Student: The target is the MJ0042 family finger-like domain-containing protein from Microbacteriaceae: MSSHPFPHLADGVTSTVENVDGNALAGPLSALFAADLTTALVTCRHCGDEAPLATAVVERDDSSDIVICRGCTHTLFTLHHSPAGLRLDLAGLAALAAPPDS

The starting nanobody, numbered sequentially, is: QVKLEESGGGLVQAGGSLRLSCAASGSTSLIFLMGWFRQAPGKEREFVADINLGKDKIYYADSVKGRFTIYRDNYKNTVYLQMNSLKPEDTAVYYCNAIDRRTYQHYWGQGTQVTVSS

This is the structural model for those sequences.
Amino acid sequence: MSSHPFPHLADGVTSTVENVDGNALAGPLSALFAADLTTALVTCRHCGDEAPLATAVVERDDSSDIVICRGCTHTLFTLHHSPAGLRLDLAGLAALAAPPDS
Amino acid sequence: QVKLEESGGGLVQAGGSLRLSCAASGSTSLIFLMGWFRQAPGKEREFVADINLGKDKIYYADSVKGRFTIYRDNYKNTVYLQMNSLKPEDTAVYYCNAIDRRTYQHYWGQGTQVTVSS
Repeated sequence: MSSHPFPHLADGVTSTVENVDGNALAGPLSALFAADLTTALVTCRHCGDEAPLATAVVERDDSSDIVICRGCTHTLFTLHHSPAGLRLDLAGLAALAAPPDS
Repeated sequence: QVKLEESGGGLVQAGGSLRLSCAASGSTSLIFLMGWFRQAPGKEREFVADINLGKDKIYYADSVKGRFTIYRDNYKNTVYLQMNSLKPEDTAVYYCNAIDRRTYQHYWGQGTQVTVSS
């Protein structure tokens, strides 16, 4: 069985991992939530930064989005994609607050 | 209600500079976070920089650190983005964003085009 033919994966993950921000989470999160959560304010448990999810740093590969606090680099949460479905692992969120839409 | 108006966009050669302005008007006393996002054609909107007005805390996207500077005018409800060492990949519509402290309501400007030619 040949290995998975990802570009430049022999030495690590750098060629298939991309860095985006939390705006890129709109599509994936729509599978779990009806509202667009990229405008929601997240509060980091470690440093207390309060900002829209859209401002978070996201490390994305084929199977996951690791959502990282922009201020202190601790993980806020991880979104996993697998054949078994979609999984959200919470880690460093203190709060998630959606704006009122009337 | 808060209205945001961006200005200062334009065409510039790579290596050049532009300064964007965002003027806020209306019921601005509860705005706590102001900043900039950008969207290039065919790409998702991305964060650029913002400033927490109460704490004077500033954040930049990694792609602009060291080249862009966000600051505010203490006499006006205006935030600026000084963009130096511009690259073609900085080409986008730049949007001002402001957030109300109490309601977390987002306000958005209409956008200003920045085009960086090589």

Tutor: All structures and outcomes here are computed predictions about the binding interface, not measurements.

Student: Say we engineer L33W+Y59D into the binder. Gain, loss, or no real change?

Tutor: A large predicted loss. In CDR1, L33 rests on target A51 and P52; in CDR2, Y59 lies against target D49, R70 and G71. The variant has no reliable pose, but tryptophan may crowd its site, and aspartate may repel target D49.

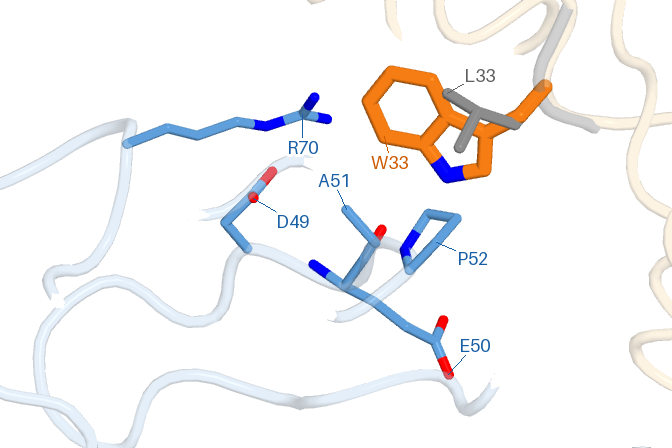
L33W overlaid on the earlier pose near target A51 and P52, with the old side chain gray, the new orange and target residues blue. Each close-up shows one of several predicted models, with close polar atoms joined by dashes; the discussion ignores those that don't recur across predictions.

Student: Should L33F+D50H go into affinity maturation?

Tutor: No; it is predicted to undermine binding, and its placement is uncertain. Binder D50, in CDR2, forms a salt bridge with target R70, which a mostly neutral histidine is unlikely to replace.

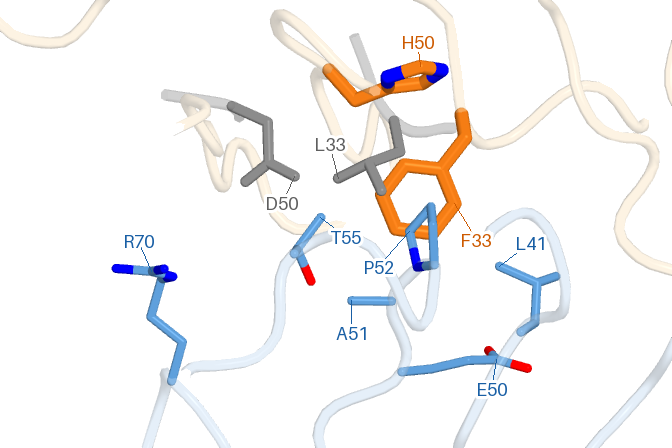
L33F+D50H with target A51, P52 and R70.

Student: What is the net effect of F32H+D50Y+T103I+Y104W?

Tutor: A large predicted loss, with no dependable pose. Binder F32 in CDR1 and Y104 in CDR3 both cover target L41, Y104 also meets target A97, and T103 only grazes target P99 and P100. The edits may disturb that hydrophobic cover while removing the charge that pairs with target R70.

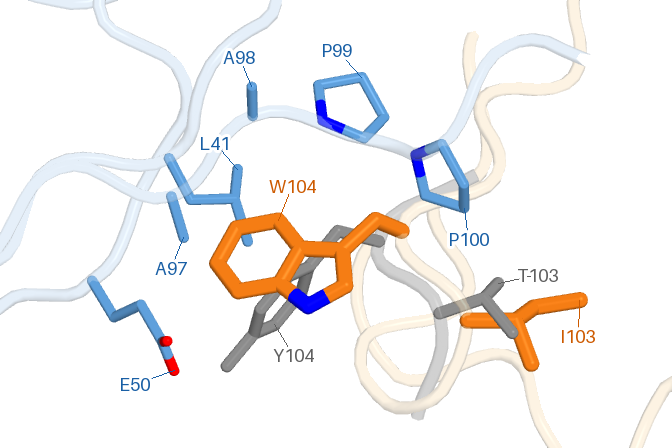
Y104W+T103I overlaid on the earlier pose near target L41, A97, P99 and P100.

Student: Does Y104N+Q105E outperform the incumbent, our best design so far?

Tutor: No, it is predicted to underperform badly and cannot be placed confidently. Binder Q105 merely brushes target P99 and P100, so the likelier cause is trading Y104's broad ring for a small polar amide beside target L41.

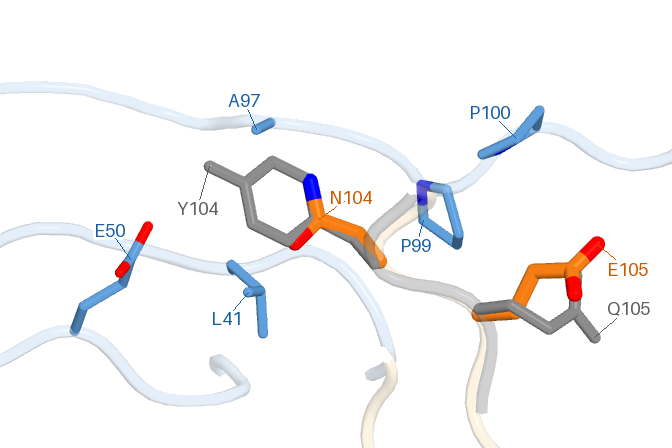
Y104N+Q105E overlaid on the earlier pose near target L41, A97, P99 and P100.

Student: Suppose we introduce L33H+Y59H. Gain, loss, or no change?

Tutor: A large computed loss, without a trustworthy pose. Histidine is more polar than leucine against target A51 and P52, and shorter than tyrosine beside target R70 and G71. Either could matter.

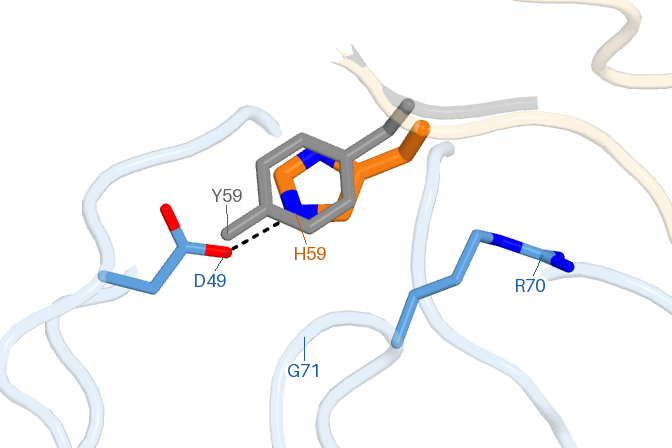
Y59H with target D49, R70 and G71.

Student: Is F32R+L33F worth taking into maturation?

Tutor: Optional; predicted binding is about unchanged, and the incumbent stays. Binder R32 gives up phenylalanine's contact with target L41, but F33 reaches L41 while keeping A51 and P52, perhaps compensating. This also hints that D50H was the trouble in the earlier L33F pairing.

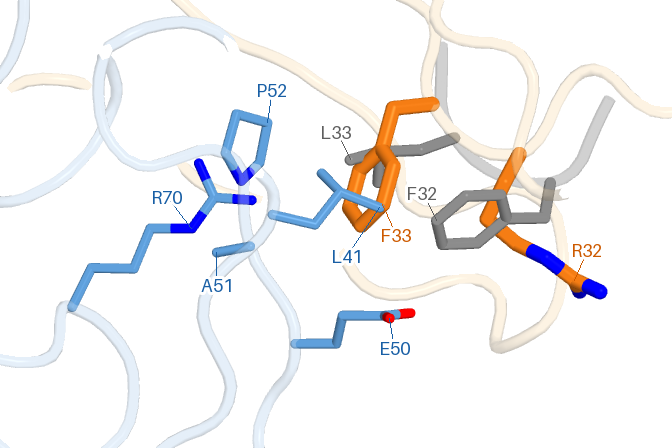
L33F+F32R with target L41, A51 and P52.

Student: What does F32Y+Y104A do overall?

Tutor: It brings a large predicted loss and no convincing pose. Both positions face target L41: one gains a polar hydroxyl and the other loses its ring, probably leaving the leucine poorly covered.

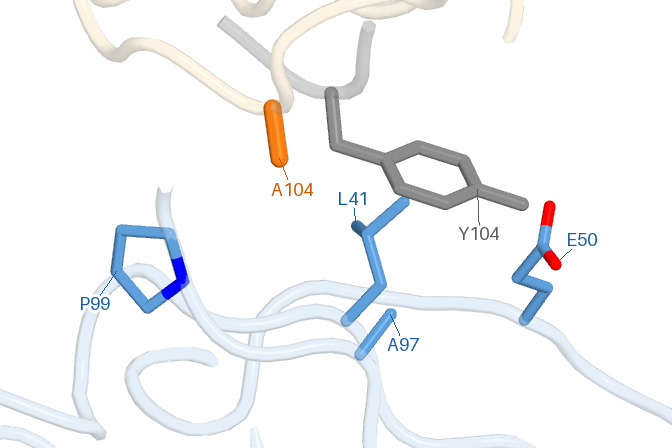
Y104A with target L41 and A97.

Student: Does F32H+L33Y beat the incumbent?

Tutor: No, it falls far behind in the predictions. Histidine offers target L41 a more polar partner, and tyrosine adds bulk by target A51 and P52. With the pose unresolved, neither edit can be singled out.

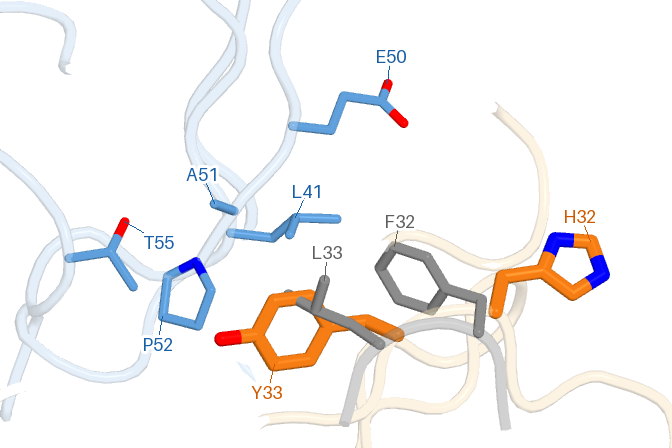
L33Y+F32H with target L41, A51 and P52.

Student: Say we make M34I+H106P. Which way does binding go?

Tutor: Sharply down in the model, with no settled pose. Binder M34 has no stable target contact, while H106 in CDR3 touches target T39 and P52 and hydrogen-bonds to T39's backbone. Proline cannot donate that bond and may distort the loop; isoleucine could unsettle the nanobody's core.

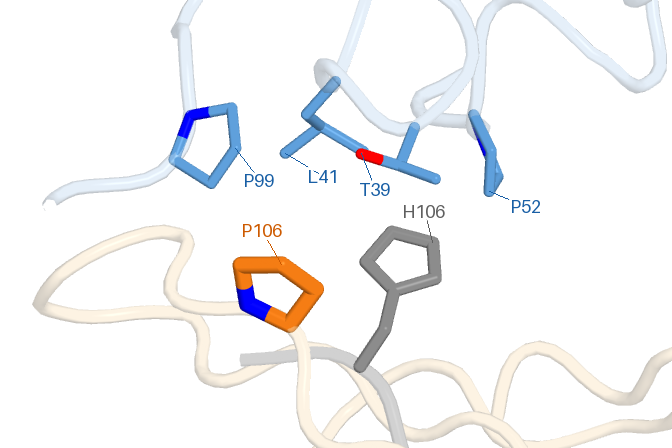
H106P with target T39 and P52.

Student: Should maturation include Y59H+Y104F?

Tutor: No; it is expected to weaken binding greatly, and no reliable pose emerges. Y104F keeps a ring for target L41 and A97, removing only the hydroxyl. Suspicion falls on Y59H beside target R70, now in another failing variant, though it is never tested alone.

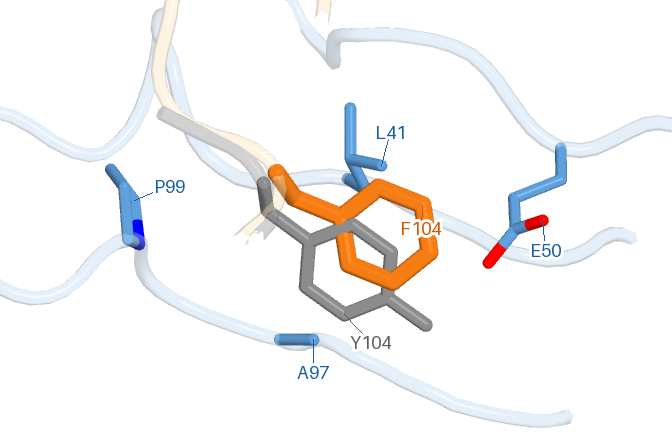
Y104F overlaid on the earlier pose near target L41 and A97.

Student: What is the net result of F32Y+Y59S+I99V+Y104S?

Tutor: A large predicted loss, with placement uncertain. Binder I99, in CDR3, sits against target L41 and P52. Shrinking it along with both tyrosines plausibly strips away too much packing surface.

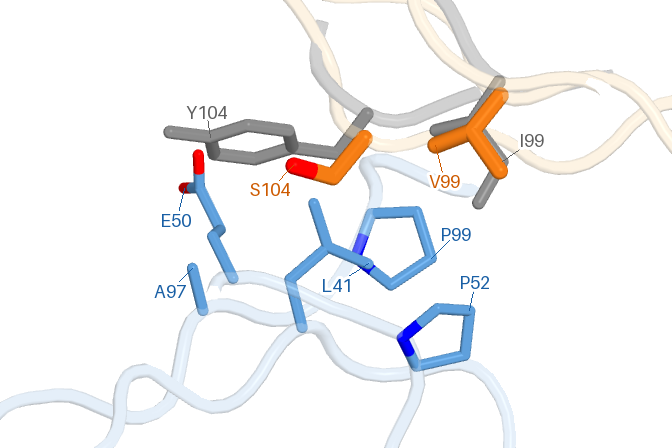
Y104S+I99V overlaid on the earlier pose near target L41, P52 and A97.

Student: Does L33Y+K57R+Y59Q+N97L outperform the incumbent?

Tutor: Yes, it is predicted to, and it becomes the incumbent. In CDR2, R57 forms a salt bridge with target D49, where lysine had no steady partner. Binder Q59 keeps contact with target R70 and hydrogen-bonds to G71's backbone. Binder Y33 retains target A51 and P52, and L97 in CDR3 just grazes P52.

Binder D50 loses its salt bridge to target R70, so that pairing is dispensable here, and binder E46 no longer sits near the like-charged target D21. The new polar contacts may explain the gain, but no edit is isolated.

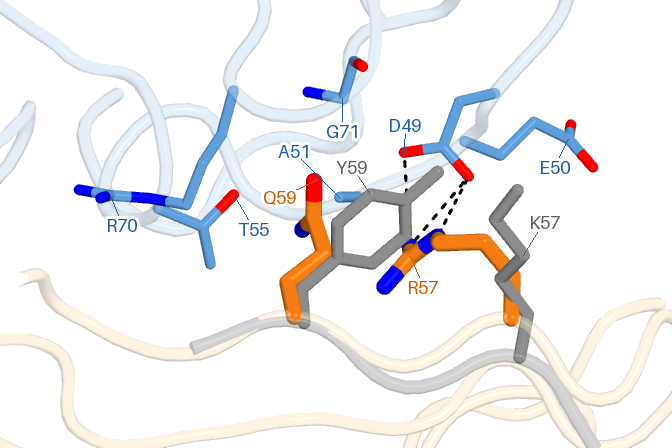
Y59Q+K57R with target D49, R70 and G71.

Student: Say we add N52R+G54D. Gain, loss, or no real change?

Tutor: A predicted gain, and both edits carry forward. In CDR2, N52 only skims target D49 and E50; arginine forms a salt bridge with D49 and hydrogen-bonds to E50's backbone. Binder position 54 has no lasting contact either way, so the long, positive side chain at this acidic patch is the likelier contributor, although binder Y33 slips off target A51.

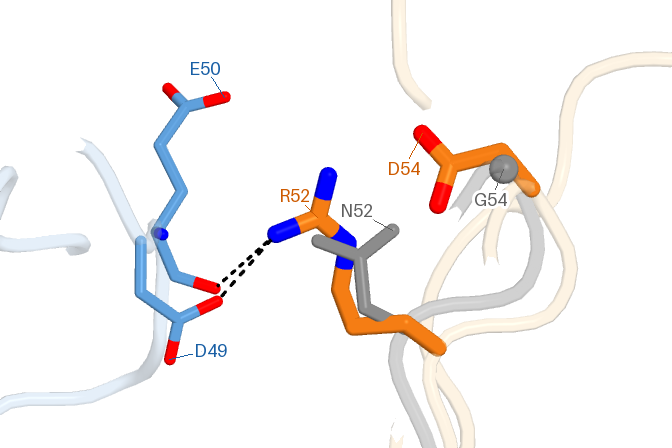
N52R+G54D with target D49 and E50.

Student: Should F32Y+Y33L+R57I+H106D go into the maturation round?

Tutor: No; predicted binding drops steeply, leaving no credible pose. Isoleucine cannot keep binder R57's salt bridge to target D49, and aspartate cannot donate H106's hydrogen bond to target T39. The CDR1 edits may also disturb packing on target L41 and P52.

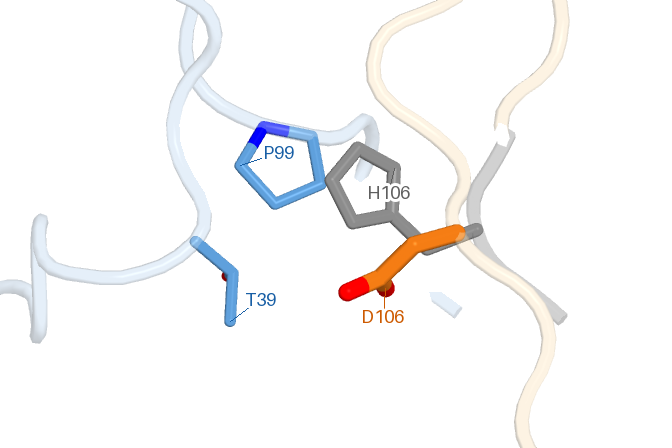
H106D overlaid on the earlier pose near target T39 and P99.

Student: What is the net effect of Y33F+L97F+Y104K+Q105G?

Tutor: A net predicted loss. Binder F33 and F97 both meet target P52, and G105 stays marginal. Binder K104 keeps target L41, drops A97 and forms a salt bridge with target E50, but binder R101 loses its own bridge to E50. Binder F32 also leaves target L41, and E44 leaves target A24. The variant seems to swap one charge pair for another while sacrificing packing.

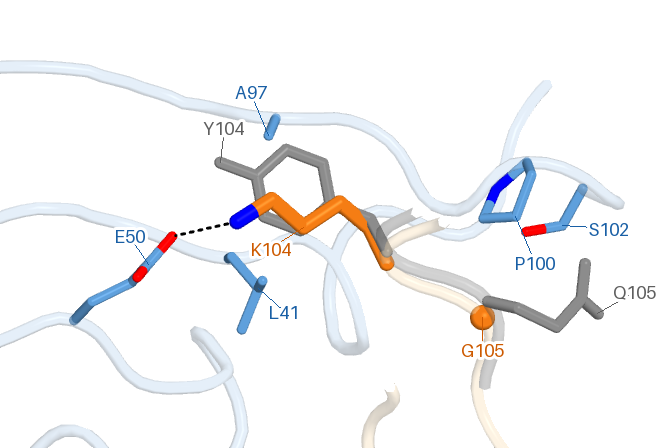
Y104K+Q105G with target L41, E50, A97 and P100.

Student: Does L30S+H106A do better than the incumbent?

Tutor: Yes, in the predictions, and it takes over. Position 30 in CDR1 has no stable target contact before or after. Binder A106 still touches target T39, giving up histidine's hydrogen bond and its contact with target P99. Meanwhile binder L97 settles onto target T39 and P52, and framework F37 reaches target N23. The smaller side chain may allow a closer fit, though L30S could contribute.

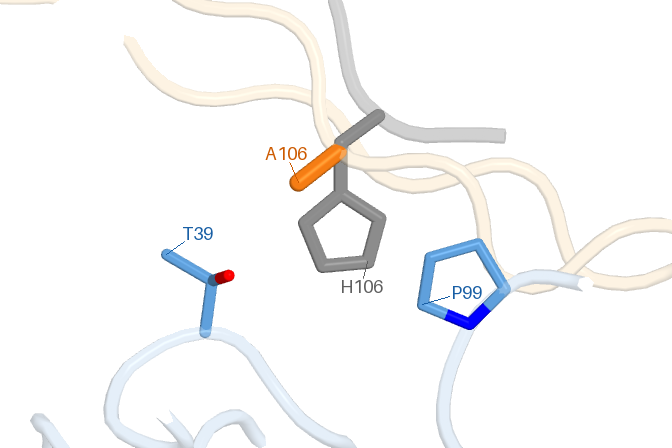
H106A with target T39 and P99.

Student: Suppose we introduce D50N+Y104G. Gain, loss, or no change?

Tutor: A large predicted loss, with no dependable pose. Binder D50 now only brushes target T55, whereas Y104 spreads across target L41, A97, A98 and P99. Glycine removes that whole surface and may loosen CDR3, making it the likelier cause.

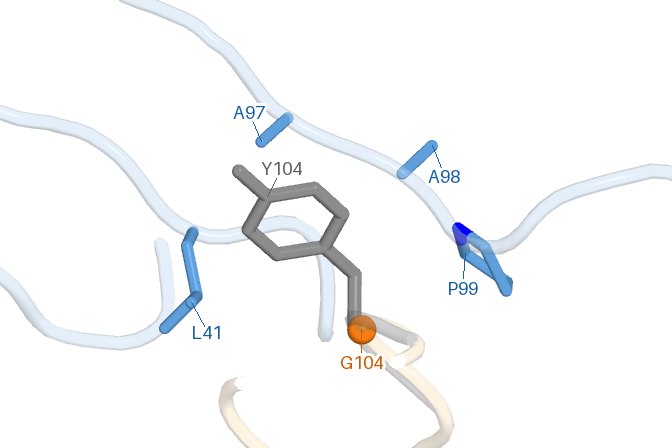
Y104G overlaid on the earlier pose near target L41, A97, A98 and P99.

Student: Which design is best overall?

Tutor: The one carrying L30S+L33Y+N52R+G54D+K57R+Y59Q+N97L+H106A, predicted to bind far better than the start, with a confidently modelled interface: QVKLEESGGGLVQAGGSLRLSCAASGSTSSIFYMGWFRQAPGKEREFVADIRLDKDRIQYADSVKGRFTIYRDNYKNTVYLQMNSLKPEDTAVYYCLAIDRRTYQAYWGQGTQVTVSS

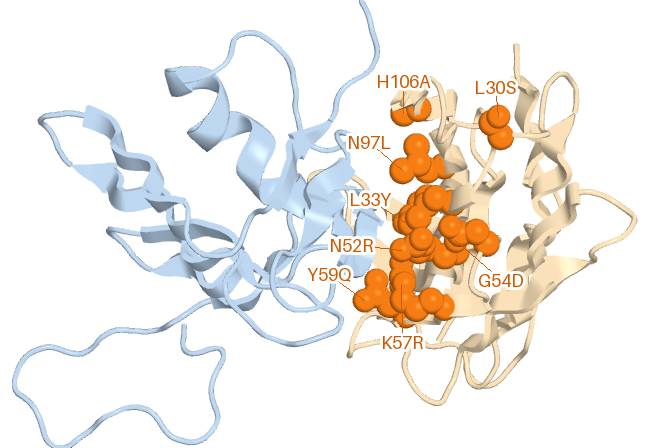
The final complex, with the target pale blue, the binder pale orange and side chains differing from the start as orange spheres.

Student: What does this target want from a binder?

Tutor: The predictions favor hydrophobic cover over target L41 and P52, supplied by binder F32, Y33, L97, I99 and Y104, with a small alanine at 106 beside target T39. They favor positive partners for the acidic patch: binder R52 and R57 for target D49, and R101 for target E50. Binder Q59 supplies a hydrogen bond to target G71's backbone. The unedited framework contributes too, with R45 and F47 using their backbones to hydrogen-bond to target N23 and D21.

They argue against replacing binder Y104 or D50, shortening position 59 to histidine, serine or aspartate, and putting proline or aspartate at 106. Every such variant loses predicted binding, but each carries other edits, so these cautions remain inferences.